Target, the type III secretion chaperone SycN from Providencia: MELQTKRWLERFLQLVELPSDGISAKMEFLHPCYRFYIEYINNNIILTVGKKVELVYQENILEKLLTQCIPARTKGTLLRPWVGGGYQMLSCKLNTTSSISHWVYCFKTMQRLLDEAIGLK

Starting nanobody (VHH), numbered sequentially along the chain: QLQLVESGGGLVQAGGSLRLSCTASGSVNGMGWFRQGPGKEREFVAYISVGSGTIYYADSVKGRFTISRDNAKNTLYLQMNSLKSEDTAVYYCAALDRTGDIADLVWGKGTRVTVSS

This is the structural model for those sequences.
């Protein structure tokens, strides 16, 4: 992982109030309402935000999210909905050619979309 | 592994029509179309759930595009009528594949549609 990428990740984590010490290629963060992942794979930074969803609702919520993950909601960043391990996930690729404030915007938008789709706090 | 093969893209004049096809190599939980225009991010176009039969359209294509599926051929169609220059994009077939506790989209390679004015 390049030093500049590591600096961007440290700053991002500080801004979203997550632990910023110990940057690694696979990070998971504890949270009462969400599951957060940051992965460095094939020179790409993948941010994933997840929220628990009951099996009976998984397909319906996923299909609705597919229709709602449009570029206008994230100012041009593609959000990828998927389901894994009983969680509704949203993933996106973060670019160092954008801005840290854009990364924070994506992060907060992903949380809001999950809250709206699942309807629980 | 699930594979998707698109066809039917091409050059068409504004106001014209095209029909896109996508064949899936195996069972899917739903199928749809996304598109990526020049200098833009990929966006939702239309989707059909295999189980429920529910159909979704993006507002920008509603009334002009019709999605349908031939279950026997495992083939998805997109009938595109009243085409506009704004519809110029690479169109990607996508299918919802559920394996175990994971549900995710699998993508085709895309087919190019160019609408000339």
């Amino acid at each position: 992982m390049e030093l500049q990428t590591k600096r961007w990740l440290e700053r991002f984590l500080q801004l979203v109030e997550l632990p910023s010490d110990g940057i690694s290629a696979k990070m998971e963060f504890l949270h009462p309402c969400y599951r957060f992942y940051i992965e460095y794979i094939n020179n790409n930074i993948i941010l994933t935000v997840g929220k628990k969803v009951e099996l009976v609702y998984q397909e319906n919520i996923l299909e609705k999210l597919l229709t709602q993950c449009i570029p206008a909601r994230t100012k041009g960043t593609l959000l990828r909905p998927w389901v894994g391990g009983g969680y509704q996930m949203l993933s996106c690729k973060l670019n160092t050619t954008s801005s840290i404030s854009h990364w924070v915007y994506c992060f907060k938008t992903m949380q809001r979309l999950l809250d709206e789709a699942i309807g629980l706090k | 592994q699930l594979q998707l093969v698109e066809s039917g893209g091409g050059l068409v004049q504004a106001g014209g029509s095209l029909r896109l096809s996508c064949t899936a190599s195996g069972s899917v939980n739903g199928m749809g179309w996304f598109r990526q225009g020049p200098g833009k991010e990929r966006e939702f176009v239309a989707y059909i759930s295999v189980g429920s039969g529910t159909i979704y359209y993006a507002d920008s294509v509603k009334g002009r595009f019709t999605i349908s599926r031939d279950n026997a051929k495992n083939t998805l169609y997109l009938q595109m009528n009243s085409l506009k220059s704004e519809d110029t994009a690479v169109y990607y077939c996508a299918a919802l594949d559920r394996t175990g506790d994971i549900a995710d989209l699998v993508w085709g390679k895309g087919t190019r549609v160019t609408v000339s004015s």

All structures and outcomes here are computed predictions, not measurements, and real binding may differ.

## Step 1: Y56K, D101G, D104E

Computationally, the binder carrying Y56K, D101G and D104E bound far less favorably than its parent, the starting design. In the parent, binder Tyr56, just past the CDR2 loop, rested against target Thr67. In CDR3, Asp101 made a backbone hydrogen bond with target Gly85, and Asp104 formed a salt bridge with target Arg80 while lying against Trp82. The variant could not be placed reliably, and the loss could not be assigned to any one substitution.

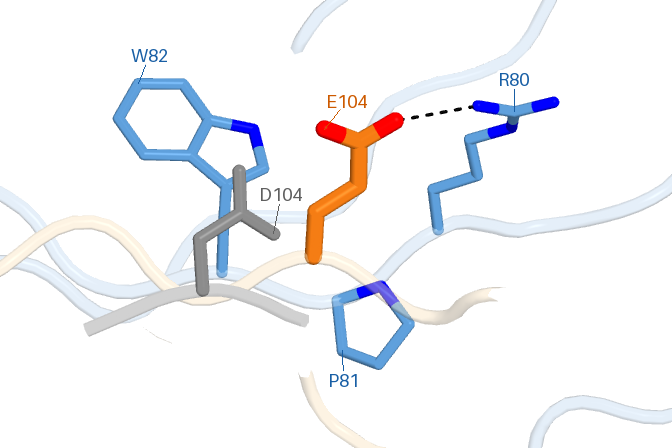
D104E near target Arg80, Pro81 and Trp82, with the old side chain in gray, the new one in orange and target residues in blue. Only one of the repeated predictions is pictured each time, with dashes for its possible hydrogen bonds; a bond that most other predictions lack is treated as absent in the text.

## Step 2: S49G

With S49G, binding was expected to decrease relative to the parent. Binder Ser49, in CDR2, had hydrogen-bonded to Glu63 on a target helix, whereas glycine hardly reached that residue. Binder Phe44 gained contact with target Leu66, but this apparently did not make up for the missing hydroxyl. Ser49 was retained.

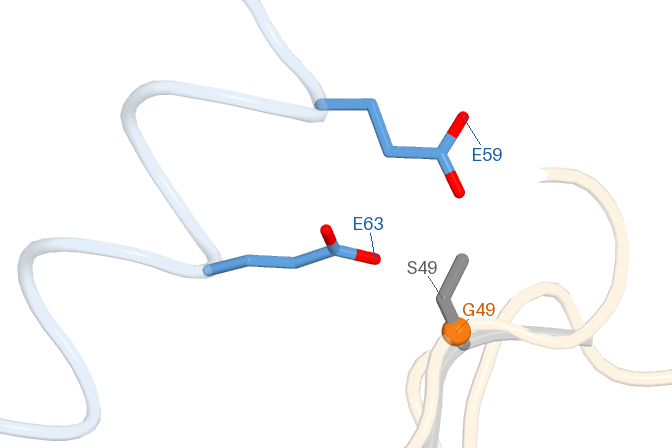
S49G with target Glu59 and Glu63.

## Step 3: G51S

The binder with G51S was predicted to outbind the parent. Gly51, in CDR2, had made no stable contact with the target, while serine formed a hydrogen bond to target Glu59. Offering a donor to this carboxylate, one helical turn from Glu63, probably accounted for the gain. The variant became the parent.

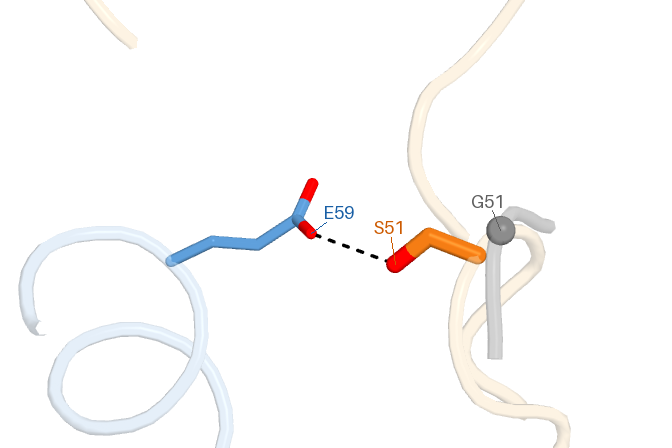
G51S beside target Glu59.

## Step 4: D101S, D104N, L105G

Against the target, the form with D101S, D104N and L105G was predicted to perform far worse than the parent. These CDR3 positions had supplied the backbone bond to target Gly85, the contacts with Arg80 and Trp82, and packing against Leu66. No dependable binding arrangement emerged. Losing the charge opposite Arg80 and the hydrophobic side chain on Leu66 were both plausible causes, but neither was isolated. The set was dropped.

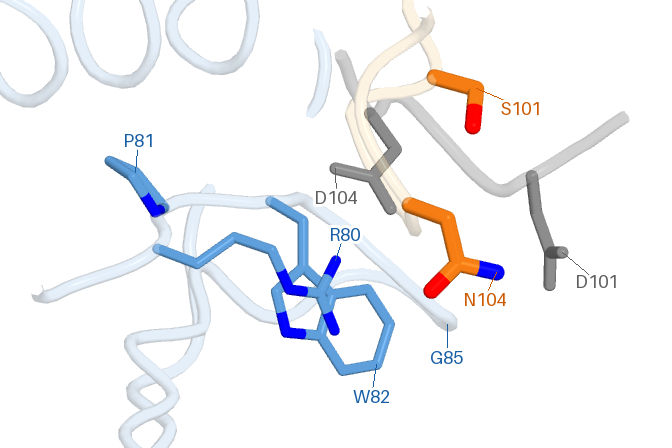
D101S and D104N overlaid on the parent's pose, with target Arg80, Pro81, Trp82 and Gly85.

## Step 5: S52T

There was reason to expect that S52T would make binding neither much stronger nor much weaker. Neither serine nor threonine at this CDR2 position kept contact with the target, so the added methyl group presumably had little to act on. The parent was kept.

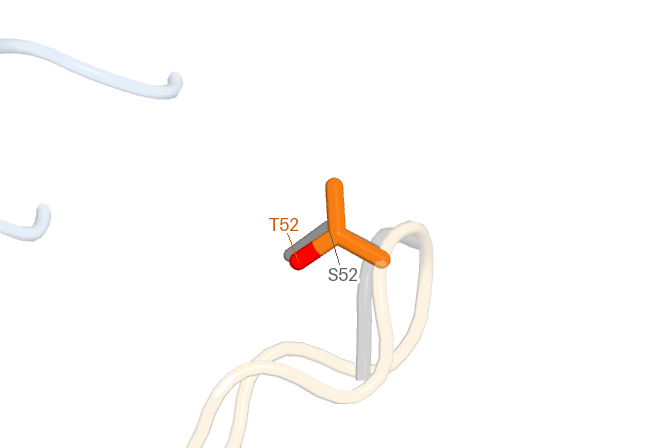
S52T, with no target residue close enough to be drawn.

## Step 6: L96V, D101S, I102F

Modelled binding after L96V, D101S and I102F, all in CDR3, was far weaker. Binder Leu96 had lain against target Leu62 and Glu63, whereas valine met Leu66. Ser101 lacked the backbone bond to target Gly85 and only grazed Pro81, Trp82 and Val83. Ile102 had brushed target Val83 and Gly84, while phenylalanine settled against Arg80 and Trp82. Binder Asn29 also lost a hydrogen bond to target Glu59. The loop seemed to have shifted unfavorably despite the new aromatic contact, and the set was discarded.

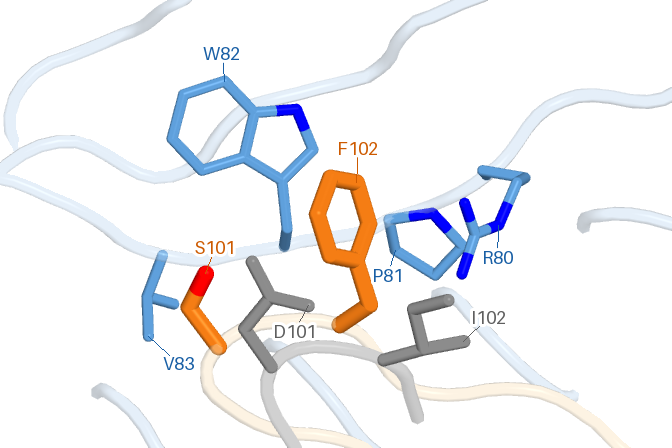
D101S and I102F with target Arg80, Pro81, Trp82 and Val83, the parent overlaid on the new pose.

## Step 7: Y56Q

Computationally, the binder carrying Y56Q bound less favorably than the parent. Both tyrosine and glutamine leaned on target Thr67, so the contacts alone did not explain the decline. A broad, rigid phenol ring may cover this part of the helix better than a flexible amide. Tyr56 stayed.

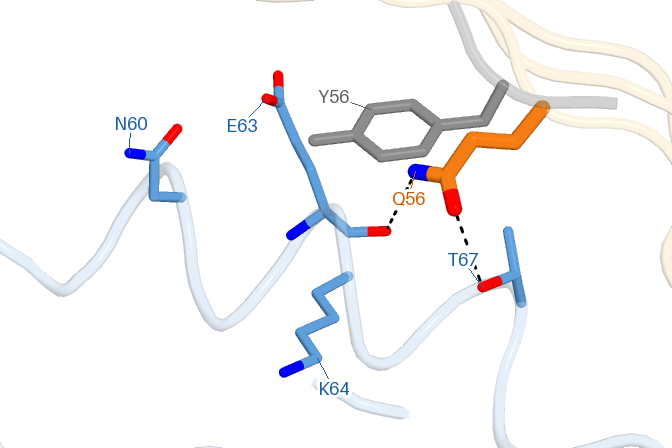
Y56Q with target Asn60, Glu63, Lys64 and Thr67.

## Step 8: S51K, I102A, D104I

Once S51K, I102A and D104I were introduced, binding was expected to fall far below the parent's. Lys51 touched target Glu59 without the serine's hydrogen bond, and Ala102, like isoleucine, only skimmed target Val83 and Gly84. Ile104 remained against target Trp82 but could not form the salt bridge to Arg80. The unchanged binder Asp101 also lost its backbone bond to target Gly85. Packing seemed a poor replacement for these polar interactions, and the parent was retained.

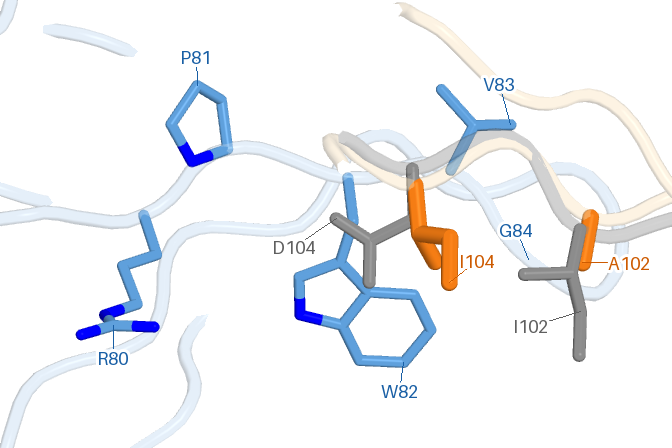
D104I and I102A with target residues Arg80 through Gly84.

## Step 9: Y47L

The binder with Y47L was predicted to underperform the parent. Tyr47, on the strand leading into CDR2, had hydrogen-bonded to target Glu63 and packed against both Glu63 and Leu66. Leucine kept only the packing on Glu63. Tyrosine's hydroxyl and ring probably suited this mixed acidic and hydrophobic patch better, and Tyr47 was kept.

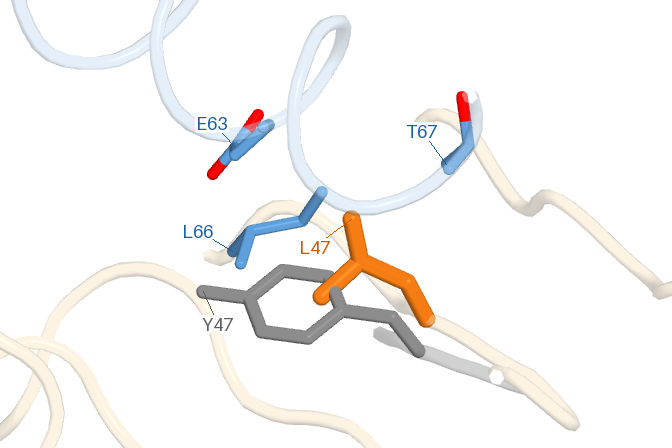
Y47L with target Glu63, Leu66 and Thr67.

## Step 10: Y56F

Against the target, the Y56F form performed worse than the parent in the prediction. Phenylalanine preserved the ring and its contact with target Thr67, so an aromatic side chain alone was apparently not enough. Together with Y56Q, this suggested that both ring and hydroxyl mattered, although no contact revealed a role for the hydroxyl. The substitution was dropped.

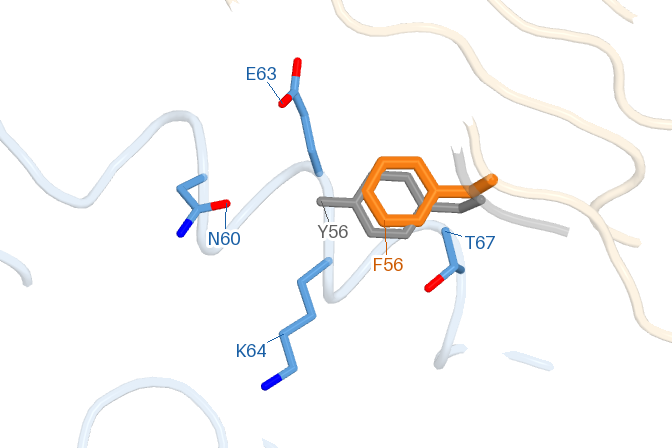
Y56F with target Asn60, Glu63, Lys64 and Thr67.

## Step 11: S49N

There was reason to expect that S49N would weaken binding. Asparagine hydrogen-bonded to target Glu59 as well as the serine's partner Glu63, and both it and binder Tyr56 packed against Glu63. However, binder Asn29 and Ser51 lost their bonds to Glu59, and binder Tyr47 lost its bond to Glu63. The larger side chain seemed to make its contacts at the expense of its neighbors. The parent was unchanged.

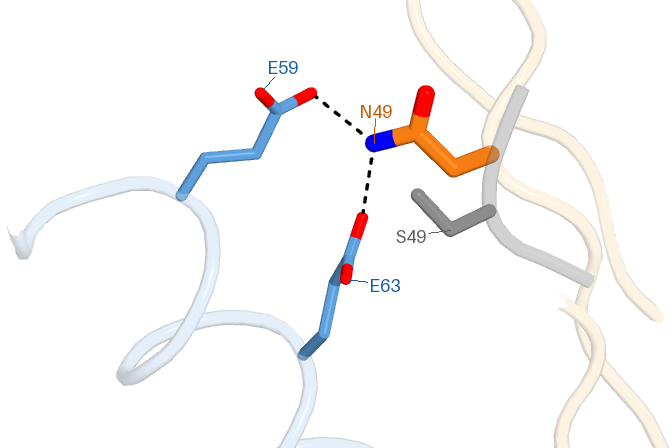
S49N with target Glu59 and Glu63.

## Step 12: Y47R

Predicted binding after Y47R was far weaker. Tyrosine had engaged target Glu63 and Leu66, but the arginine variant had no reliable placement from which to read contacts. Although arginine can pair with glutamate, a complementary charge apparently could not replace the fit of the ring. Tyr47 again stayed.

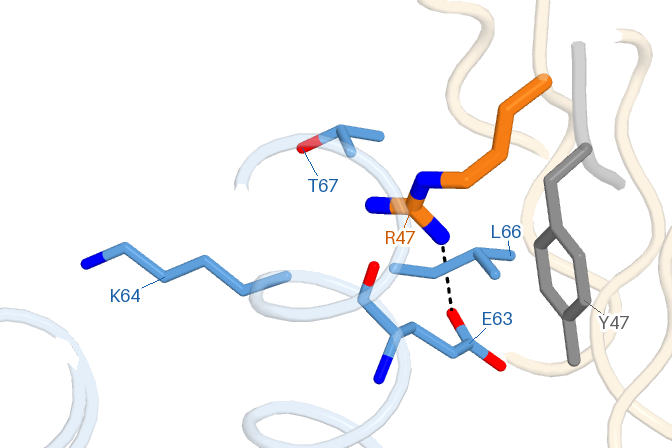
Y47R with target Glu63, Lys64, Leu66 and Thr67.

## Step 13: V28N, S52T, D97Q

Computationally, the binder carrying V28N, S52T and D97Q bound more favorably than the parent. These positions, in CDR1, CDR2 and CDR3 respectively, made no lasting target contact before or after, so the contacts did not explain the gain. S52T alone had been about neutral, which pointed toward the other two substitutions or the combination, perhaps acting through loop shape or charge. All three were carried into the new parent.

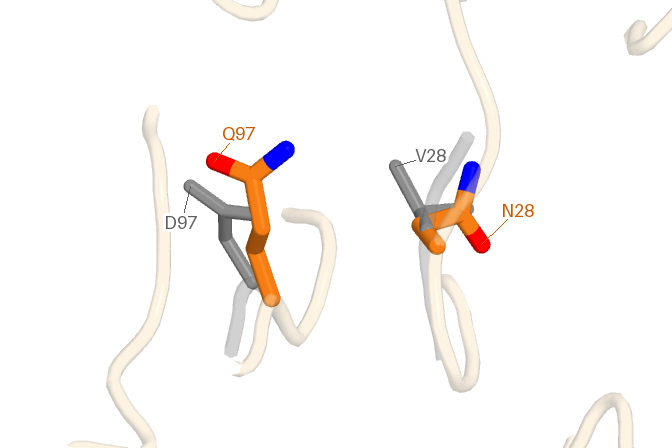
V28N and D97Q, with no target residue near enough to be drawn.

## Step 14: S49D, L96S, I102P

With S49D, L96S and I102P, binding was expected to decrease sharply relative to the parent. The binder moved to a different pose. Its residue 49 lost the hydrogen bond to target Glu63 and just brushed target Leu30, while residue 96 left target Leu62 without finding another partner. Pro102 rested on Leu30, where isoleucine had grazed Val83 and Gly84. Repulsion from the acidic helix, lost hydrophobic packing and a constrained backbone could each have contributed. None of the substitutions was kept.

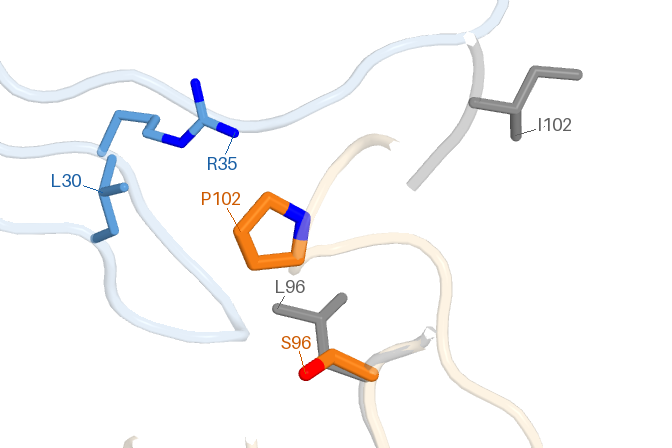
I102P and L96S with target Leu30 and Arg35, the parent overlaid on the new pose.

## Step 15: S49Y, I102L, D104I

The binder with S49Y, I102L and D104I was predicted to underperform the parent by a wide margin. In the parent, Ser49 bonded to target Glu63, Ile102 lightly touched Val83 and Gly84, and Asp104 paired with Arg80. The variant's position on the target was uncertain. Crowding at position 49 and loss of the salt bridge were possible causes that could not be separated. The set was discarded.

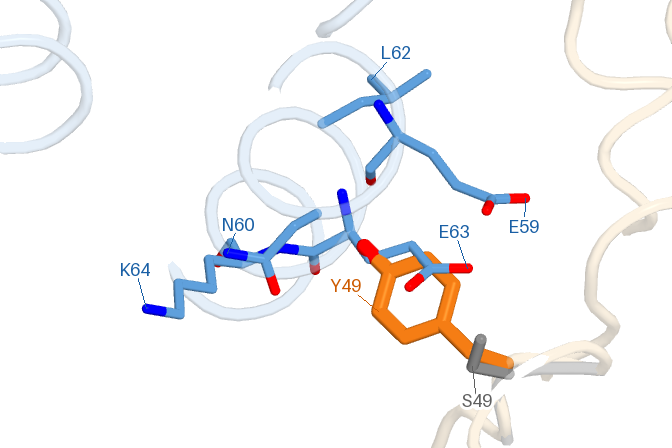
S49Y overlaid on the parent's pose, with target Glu59, Asn60, Leu62, Glu63 and Lys64.

## Step 16: S51R

Against the target, the S51R form was modelled as performing about on a par with the parent. Arginine replaced the serine's hydrogen bond to target Glu59 with a salt bridge, while binder Tyr56 lost contact with target Lys64. Either polar link to Glu59 appeared adequate, with no net benefit from the charge. Ser51 was retained.

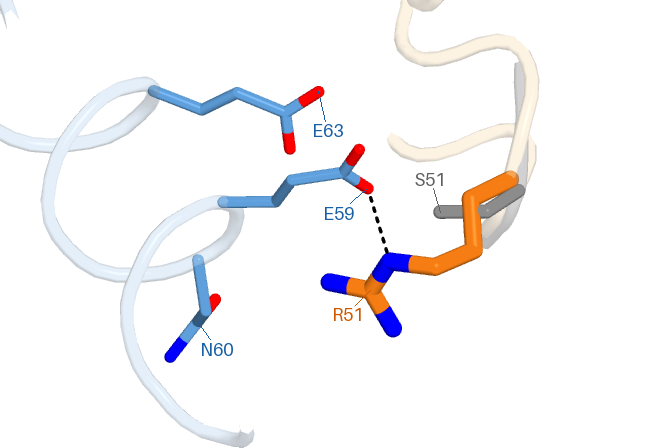
S51R with target Glu59, Asn60 and Glu63.

## Step 17: N29K, Y47G, D104W

There was reason to expect that N29K, Y47G and D104W would make binding far weaker. Binder Asn29, in CDR1, had hydrogen-bonded to target Glu59, Tyr47 had engaged Glu63 and Leu66, and Asp104 had met Arg80 and Trp82. No trustworthy pose was obtained, perhaps because contacts with the target's helix and strand were disturbed together. The parent stood.

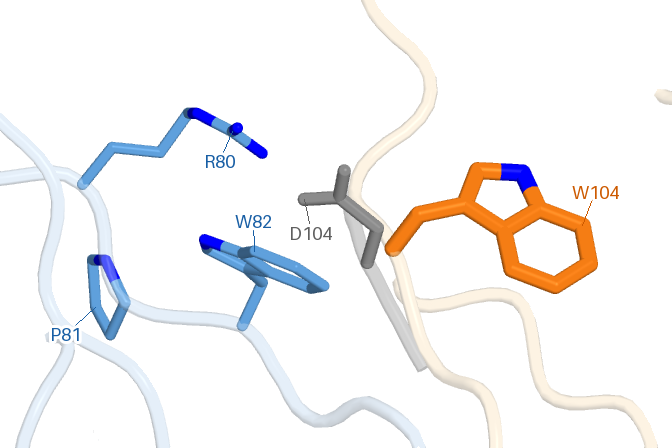
D104W overlaid on the parent's pose, with target Arg80, Pro81 and Trp82.

## Step 18: Y47N

Computed binding after Y47N was far weaker. The variant could not be positioned with confidence. Asparagine can donate a hydrogen bond, but it probably lacked the reach and nonpolar surface that tyrosine offered target Glu63 and Leu66. The milder loss with leucine was consistent with a need for hydrophobic bulk here. The substitution was not kept.

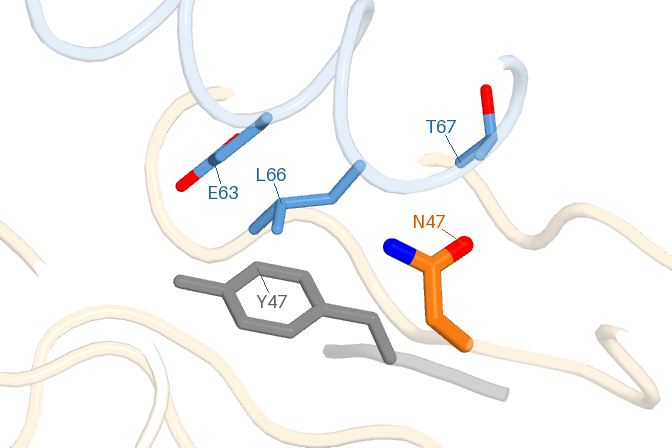
Y47N with target Glu63, Leu66 and Thr67.

## Step 19: A103L

Computationally, the binder carrying A103L bound more favorably than the parent. Ala103, in CDR3, had made a backbone hydrogen bond with target Val83. Leucine preserved it and added packing against target Gln58, Glu59, Leu62 and Val83, while binder Asp101 gained packing on target Gly85. The larger hydrophobic side chain probably filled space between the target's helix and strand. It was carried forward.

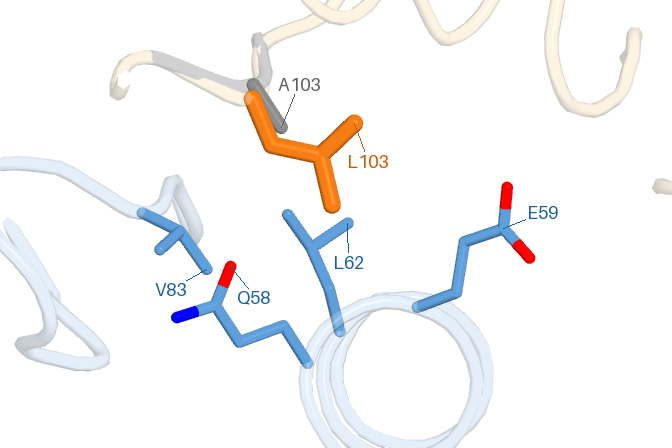
A103L with target Gln58, Glu59, Leu62 and Val83.

## Final design and target preferences

The best design combined V28N, G51S, S52T, D97Q and A103L. It had a confidently modelled interface and was predicted to bind far better than the start.

Final sequence: QLQLVESGGGLVQAGGSLRLSCTASGSNNGMGWFRQGPGKEREFVAYISVSTGTIYYADSVKGRFTISRDNAKNTLYLQMNSLKSEDTAVYYCAALQRTGDILDLVWGKGTRVTVSS

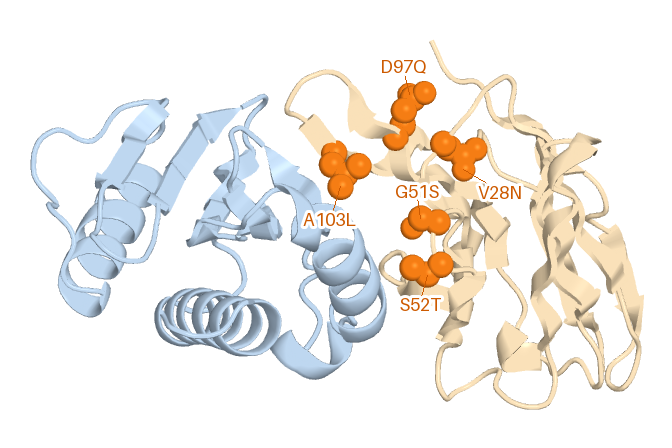
The whole final complex, with the target in pale blue, the binder in pale orange and side chains that differ from the start as orange spheres.

Along the target helix, the predictions favored hydrogen-bond donors facing the glutamates: binder Tyr47 and a small Ser49 for Glu63, and serine or arginine at 51 for Glu59. Tyrosine was preferred over every alternative tried at both 47 and 56, where the rings covered target Leu66 and Thr67. Binder Phe44, Leu96 and Leu105 supplied further hydrophobic contact, and Arg98 bonded to target Gln58, though none of these was tested alone.

Along the target strand, the favored designs kept backbone bonds from binder positions 101 and 103 to Gly85 and Val83, with leucine at 103 reaching across to Leu62 and aspartate at 104 facing Arg80. Every variant replacing Asp101 or Asp104 fared far worse, although always alongside other substitutions.

The predictions argued against replacing either tyrosine, removing or enlarging the side chain at 49, and gaining new contacts at the cost of the existing hydrogen bonds and salt bridge.